# Side-chain substitutions in a minibinder against a GntR family regulator

The target is a GntR family transcriptional regulator from Pseudomonadota.

Target sequence: MDASLLTIQPGSAEPIYRQIVEQLRRLIAGGQLAAGDLLPSVREVAAFHAINPMTVSRAYGMAESEGLLERLRGKGMAVAATTRSTQTQAQRLALLEPQLQALARHARELELPADVVLRRLGRLLED

Starting minibinder sequence: GPDLLAIVREIRRFFAENPATDENTRRIMDQLRRRFGLEFPSPDAFWRFFDANWGAFERLLREAQ

Here is the predicted structure of the unmutated complex.
Amino acid sequence: MDASLLTIQPGSAEPIYRQIVEQLRRLIAGGQLAAGDLLPSVREVAAFHAINPMTVSRAYGMAESEGLLERLRGKGMAVAATTRSTQTQAQRLALLEPQLQALARHARELELPADVVLRRLGRLLED
Amino acid sequence: GPDLLAIVREIRRFFAENPATDENTRRIMDQLRRRFGLEFPSPDAFWRFFDANWGAFERLLREAQ
Repeated sequence: MDASLLTIQPGSAEPIYRQIVEQLRRLIAGGQLAAGDLLPSVREVAAFHAINPMTVSRAYGMAESEGLLERLRGKGMAVAATTRSTQTQAQRLALLEPQLQALARHARELELPADVVLRRLGRLLED
Repeated sequence: GPDLLAIVREIRRFFAENPATDENTRRIMDQLRRRFGLEFPSPDAFWRFFDANWGAFERLLREAQ
């Protein structure tokens, strides 16, 4: 696992630690990260993305307290052994619901037609 | 503006001894308010400030050594 798995948007209204925790939750739910998978170190993530290492440490600590991650003695942070290997499509979609609601709201504020937004989203999903 | 080097040293010293939990975030926010008059409306605002200024903080700490 390397640090490029994460996508960081420093200019977002959402603090970086929340971005990291939410991405980890989605990657685990979707199966890209499985139980026992080792995560990149705090230092590796911070260096790769040129971000505050304390923010990465906070995100890992929150994910651990939430049961997504666990510390393996001598190895670092890993996806917790108690995580499920698969979730239903409905469960995975529920993790995306807040972003869908925000997208719909923003598109309405910009007065974008639904078909235009749906076409662009379809293209992004195929990249 | 505020003494950024003093602020960043305070934050680094604090987190060297305290994990970045919700409780400890509130503690450092209170400390910064008392010592520097620096107020944050929420823990998220503090972390956005810390993140936004990380490059400058890292540079200041390096140059001060």

All structures here are computer models, and all effects on binding are predicted from them, not measured.

## Trial 1: Asp22→Ile and Asp51→Glu

Q: The binder's Asp22, in helix 2, forms a salt bridge with target Arg58. Its Asp51, in helix 3, touches target Ile16 and hydrogen-bonds to Thr55. What happens with Asp22→Ile and Asp51→Glu together?

A: Predicted affinity is far lower, and no reliable binding arrangement emerges. Isoleucine cannot pair with arginine's charge, and glutamate may overshoot Thr55, so either could be responsible. The starting sequence remains the working design.

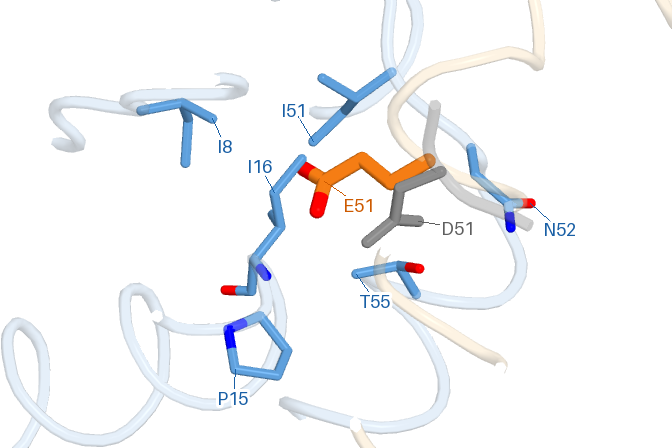
Asp51→Glu, overlaid on the earlier pose near target Ile16, Asn52 and Thr55, with the old side chain gray, the new one orange and target residues blue. Here and below, any dashes link polar atoms that lie close in one sampled model; the discussion ignores those that don't recur across predictions.

## Trial 2: Trp47→Tyr

Q: Binder Trp47, in helix 3, rests against target Tyr17, Met54, Thr55 and Arg58. How does Trp47→Tyr, one aromatic for another, fare?

A: It ranks far worse, with no dependable placement on the target, and is dropped. Tyrosine's smaller ring probably cannot span the surface that tryptophan covers.

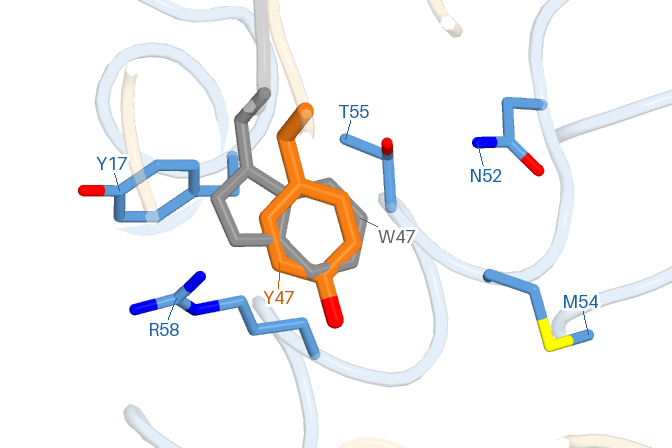
Trp47→Tyr among target Tyr17, Met54, Thr55 and Arg58.

## Trial 3: Ala20→Glu and Asp44→Gln

Q: The binder's loop residue Ala20 touches target Arg58 and hydrogen-bonds to it through the backbone. Asp44, in binder helix 3, contacts target Pro15, hydrogen-bonds to Tyr17 and forms a salt bridge with Arg18. What follows from Ala20→Glu with Asp44→Gln?

A: The calculation strongly disfavors the pair and leaves the complex uncertain, so neither is kept. Losing the charge facing Arg18 is a plausible cause, though glutamate could also disturb the loop.

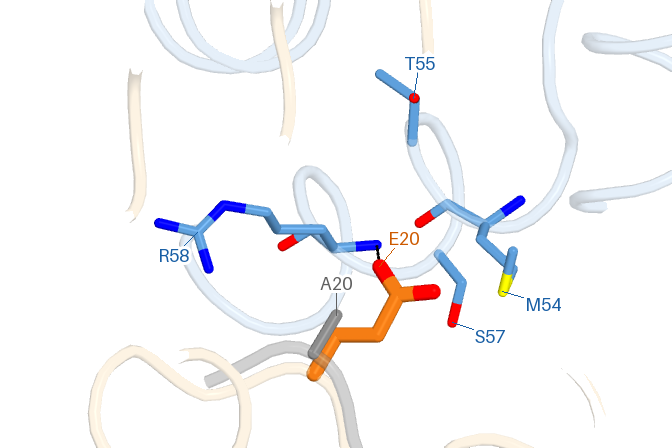
Ala20→Glu beside target Met54, Ser57 and Arg58.

## Trial 4: Asp51→Asn

Q: Binder Asp51 lies against target Ile16 and Thr55, hydrogen-bonding to the latter. Asp51→Asn preserves its size and removes its charge. Does that matter?

A: Yes, predicted affinity is much lower, and aspartate stays. The variant has no trustworthy pose to inspect, but the amide replaces an acceptor oxygen with a donor group, which suggests that the site depends on the carboxylate's charge or hydrogen-bonding pattern.

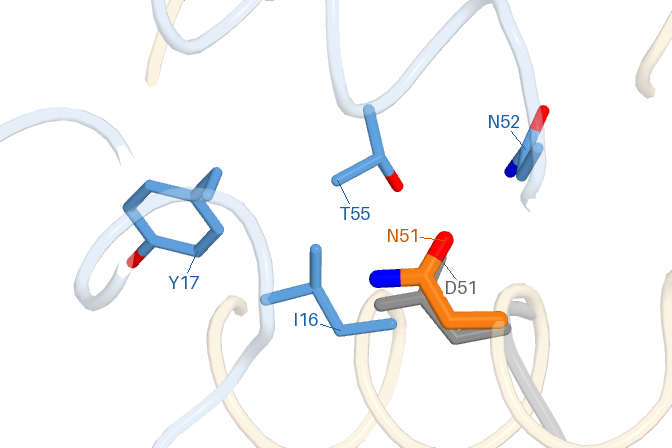
Asp51→Asn, overlaid on the earlier pose near target Ile16, Asn52 and Thr55.

## Trial 5: Asp22→Tyr and Asp44→Glu

Q: Binder Asp22 and Asp44 pair with target Arg58 and Arg18, respectively. What is the effect of Asp22→Tyr with Asp44→Glu?

A: The variant ranks far worse and is set aside, its binding mode unresolved. Position 44 keeps its charge while position 22 loses it, making tyrosine the likelier cause, although the trial does not separate them.

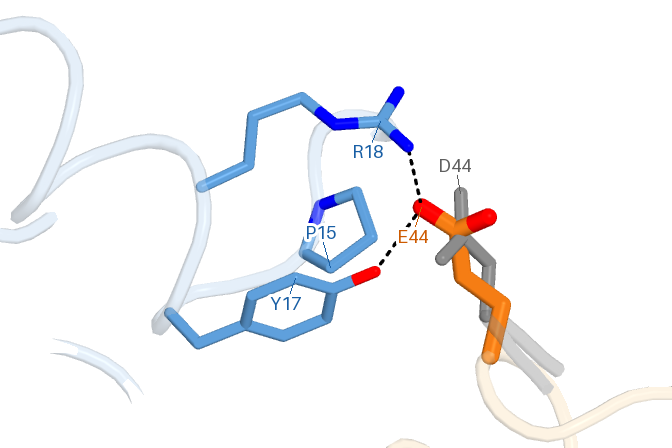
Asp44→Glu near target Pro15, Tyr17 and Arg18.

## Trial 6: Thr21→Val

Q: In the binder's loop, Thr21 hydrogen-bonds to target Arg58 through its backbone. What does Thr21→Val do by exchanging a hydroxyl for a methyl?

A: Predicted affinity is lower, so threonine is retained. Valine only grazes target Met54, Ser57 and Arg58. The hydrogen bonds to Arg58 from binder positions 20, 21 and 25 disappear, as does the contact between binder Trp47 and target Tyr17. The hydroxyl may help shape the loop.

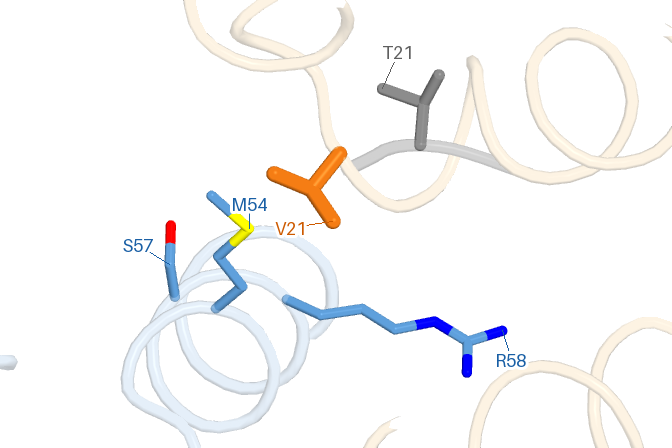
Thr21→Val near target Met54, Ser57 and Arg58, with the old binder overlaid on the new pose.

## Trial 7: Asp44→Ala and Phe50→Ile

Q: In binder helix 3, Asp44 meets target Pro15, Tyr17 and Arg18, while Phe50 leans on target Asn52 and Met54. Where do Asp44→Ala and Phe50→Ile leave the design?

A: It is heavily disfavored by the calculation, which finds no convincing complex. The missing carboxylate, the missing aromatic ring or both could account for this. Neither substitution is adopted.

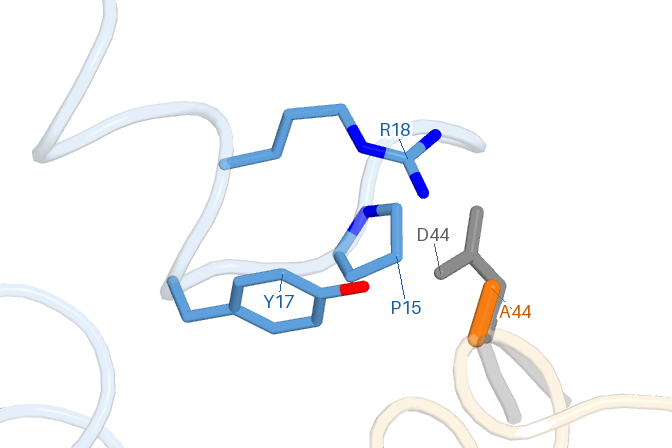
Asp44→Ala facing target Pro15, Tyr17 and Arg18.

## Trial 8: Ala20→Pro and Trp54→Pro

Q: Binder Ala20 contacts target Arg58 from the loop, and binder Trp54 covers target Asn52 and Pro53 from helix 3. How do Ala20→Pro and Trp54→Pro rank together?

A: They rank far worse, give no settled pose and are discarded. Proline at 54 removes a broad ring and may distort the helix, but this pair alone cannot assign the blame.

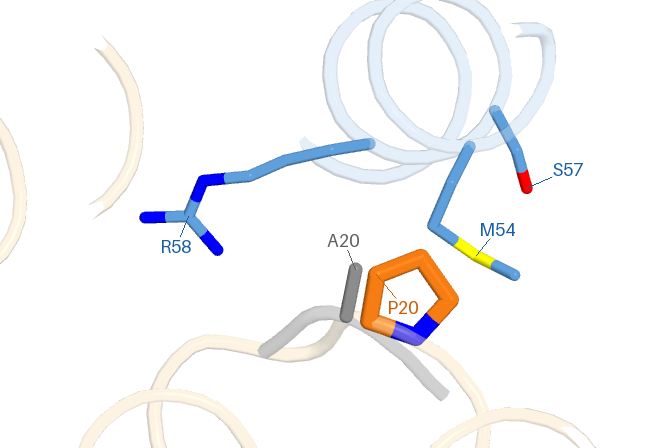
Ala20→Pro near target Met54, Ser57 and Arg58.

## Trial 9: Ala20→Pro

Q: Binder Ala20 touches target Arg58 and makes a backbone hydrogen bond to it. What does Ala20→Pro do alone?

A: Predicted affinity is higher, and this becomes the working design. Proline preserves the Arg58 interactions and also reaches target Ser57. Its ring probably steadies the loop in a suitable shape. The result points to Trp54→Pro as the damaging part of the previous trial.

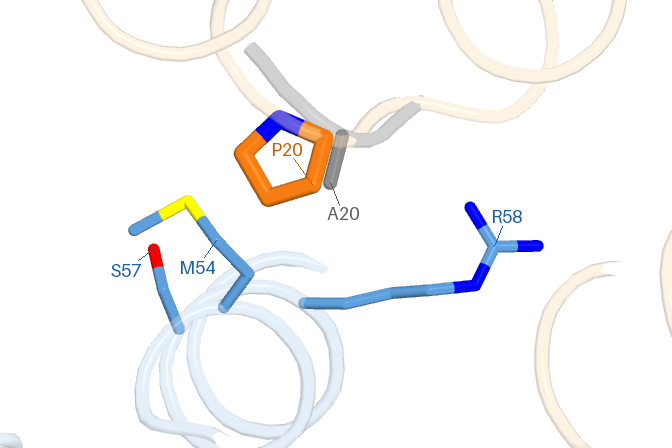
Ala20→Pro alongside target Met54, Ser57 and Arg58.

## Trial 10: Pro43→Ile

Q: Pro43, in binder helix 3, has no consistent contact with the target. Does Pro43→Ile make a difference?

A: The calculation favors it, and Ile43 joins Pro20 in the working design. Isoleucine brushes target Tyr17 and Arg58, while binder Thr21 and Thr25 lose their hydrogen bonds to Arg58. These contacts hardly explain the gain, which might come from altered packing or helix geometry.

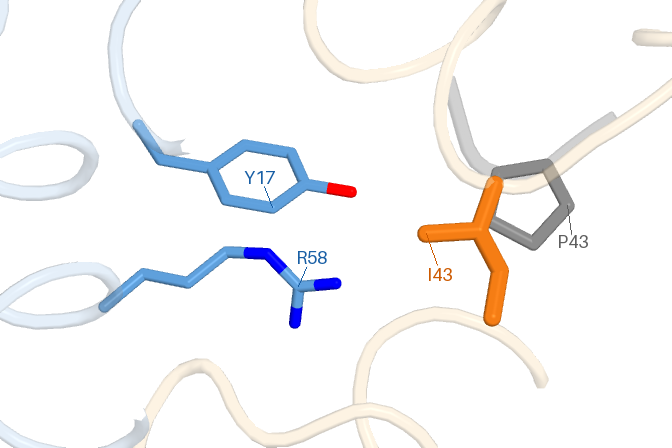
Pro43→Ile near target Tyr17 and Arg58.

## Trial 11: Arg48→Gln

Q: In the working design, Arg48 of helix 3 sits against target Pro15. What comes of removing its charge with Arg48→Gln?

A: Predicted affinity is essentially unchanged, and arginine stays. Glutamine keeps the Pro15 contact and hydrogen-bonds to the backbone of target Ala13, so a positive charge seems unnecessary here.

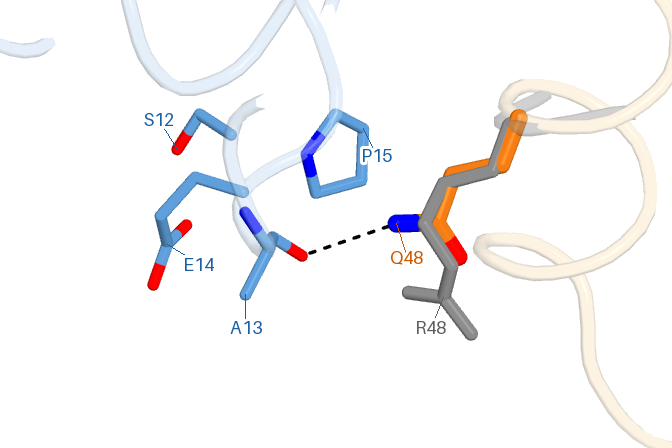
Arg48→Gln beside target Ala13, Glu14 and Pro15.

## Trial 12: Asp44→Ile and Phe50→His

Q: Binder Asp44 bonds to target Tyr17 and Arg18, and binder Phe50 contacts target Asn52 and Met54. What if Asp44→Ile makes one site nonpolar while Phe50→His makes the other more polar?

A: The pair ranks much worse and is not carried forward. The binder cannot be placed with any certainty. Isoleucine cannot form the salt bridge, and histidine may suit methionine less well than phenylalanine does, but their separate effects are unknown.

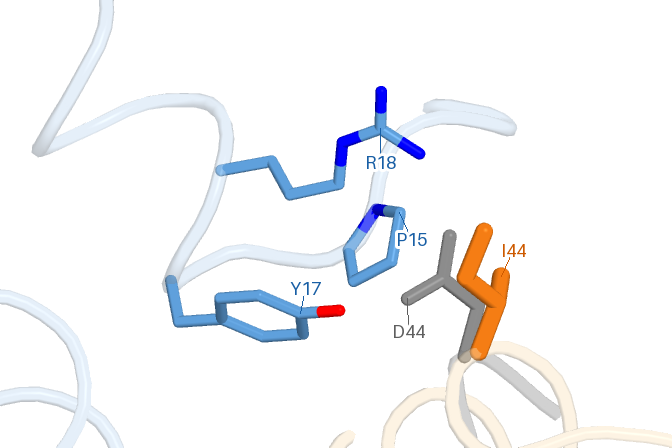
Asp44→Ile next to target Pro15, Tyr17 and Arg18.

## Trial 13: Val8→Ala and Asp44→Glu

Q: Val8, in binder helix 1, makes no lasting target contact, whereas binder Asp44 engages target Pro15, Tyr17 and Arg18. How does Val8→Ala with Asp44→Glu compare?

A: It ranks better, and both substitutions enter the working design. Glu44 keeps the Pro15 contact and the Arg18 salt bridge but gives up the Tyr17 hydrogen bond. Binder Arg48 loses touch with Pro15, and Ala8 stays off the interface.

Glutamate's longer reach may suit Arg18, but the contacts show no clear source of the gain, and neither substitution can take sole credit. The result adds to the suspicion of Asp22→Tyr in trial 5, although the surrounding sequence differs.

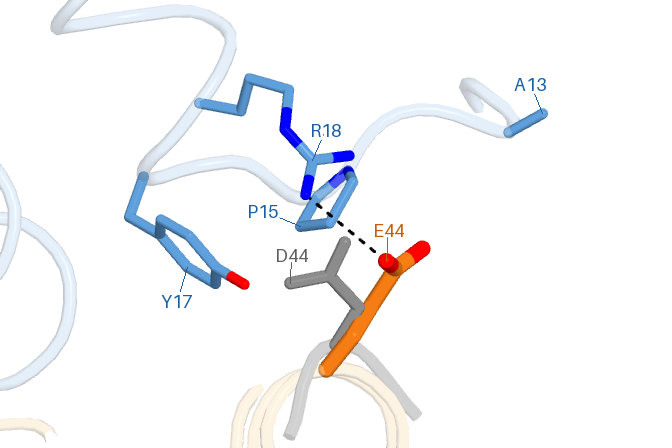
Asp44→Glu with target Ala13, Pro15, Tyr17 and Arg18.

## Trial 14: Trp47→Gln

Q: Binder Trp47 still lies across target Tyr17, Met54, Thr55 and Arg58. What happens when Trp47→Gln puts a flexible polar side chain there?

A: Predicted affinity is far lower, so tryptophan remains. Glutamine touches Tyr17 and hydrogen-bonds to Thr55 but loses Met54 and Arg58, while binder Thr25 regains its hydrogen bond to Arg58. As with tyrosine, reduced coverage is the likely problem, and the added hydrogen bonds apparently cannot compensate.

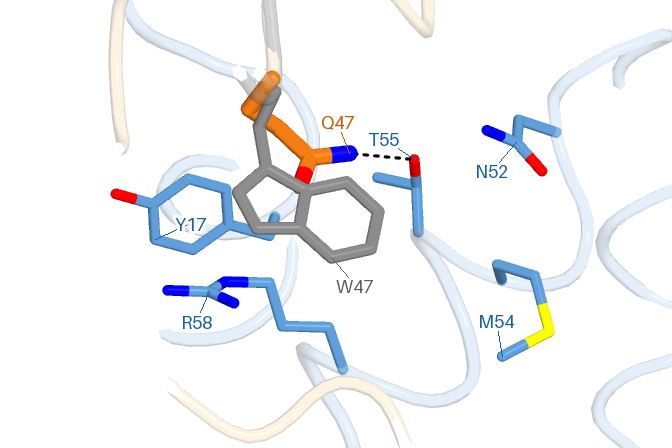
Trp47→Gln among target Tyr17, Met54, Thr55 and Arg58.

## Trial 15: Phe15→Lys and Trp54→Val

Q: Phe15, in binder helix 1, touches target Met54, and binder Trp54 rests on target Asn52 and Pro53. What do Phe15→Lys and Trp54→Val bring?

A: They are strongly disfavored by the calculation, and the working design stands. Lysine still touches Met54, but valine reaches only Asn52. Binder Phe14 and Pro20 pick up target Met54, and binder Arg48 regains target Pro15. Meanwhile, binder Trp47 loses target Thr55, and binder Asp51 loses a hydrogen bond that it makes to target Asn52 in the working design. Uncovering Pro53, placing a charge beside methionine or both may explain the decline.

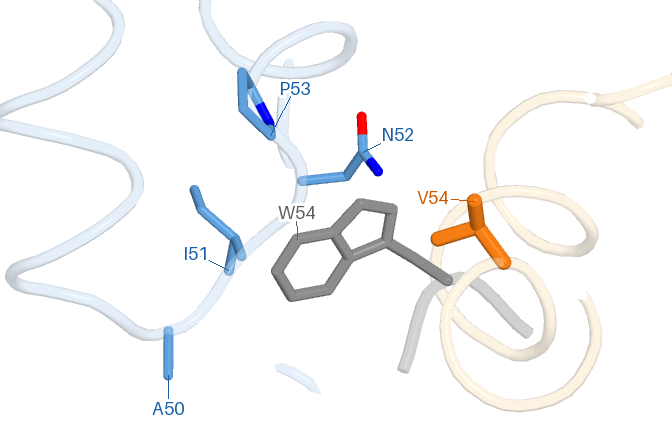
Trp54→Val near target Ile51, Asn52 and Pro53.

## Trial 16: Pro41→Glu and Arg48→Gln

Q: The binder's loop residue Pro41 has no persistent target contact, and its Arg48 now hydrogen-bonds to the backbone of target Ala13. How do Pro41→Glu and Arg48→Gln fare?

A: The ranking is about level, and neither is kept. Glu41 does not engage the target, while Gln48 maintains the Ala13 bond and touches target Pro15. Glutamine again seems able to stand in for arginine.

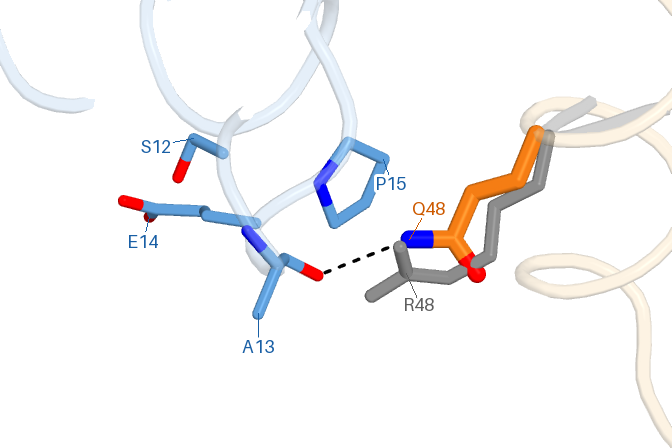
Arg48→Gln near target Ser12, Ala13, Glu14 and Pro15.

## The design with Val8→Ala, Ala20→Pro, Pro43→Ile and Asp44→Glu

The best design overall comes from trial 13. It ranks far better than the start, and its interface is predicted with confidence.

Final sequence: GPDLLAIAREIRRFFAENPPTDENTRRIMDQLRRRFGLEFPSIEAFWRFFDANWGAFERLLREAQ

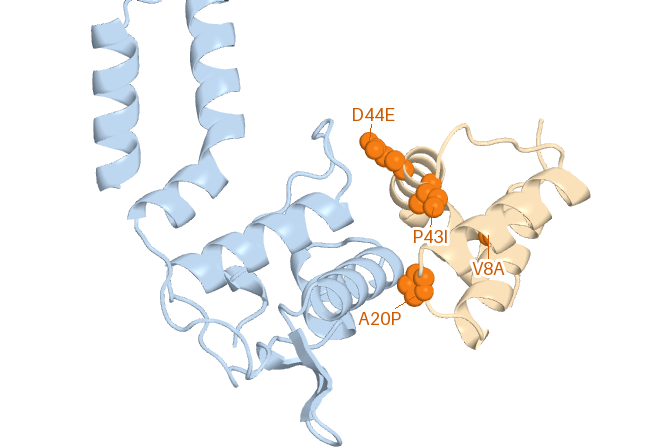
The final complex, with the target pale blue, the binder pale orange and the side chains that differ from the start as orange spheres.

## What the predictions favor against this target

The predictions favor broad aromatic coverage of the target's Asn52 to Arg58 stretch, mostly from binder helix 3. Binder Trp47 is the clearest case, since tyrosine and glutamine each rank far worse alone. Binder Phe15 and Phe50 meet target Met54, and binder Trp54 covers target Asn52 and Pro53, though the evidence for these comes from paired substitutions.

Around this patch, the favored binder carries acids: Asp22 for target Arg58, glutamate or aspartate at 44 for target Arg18, and Asp51 for target Asn52 and Thr55. At 51, even asparagine is strongly disfavored. The calculation also prefers proline at binder position 20, threonine over valine at 21 and isoleucine over proline at 43, perhaps for their effects on local shape. Position 48 accepts arginine or glutamine.

The substitutions to avoid, by these predictions, are those that shrink the interface aromatics, neutralize the acids or put proline in place of binder Trp54.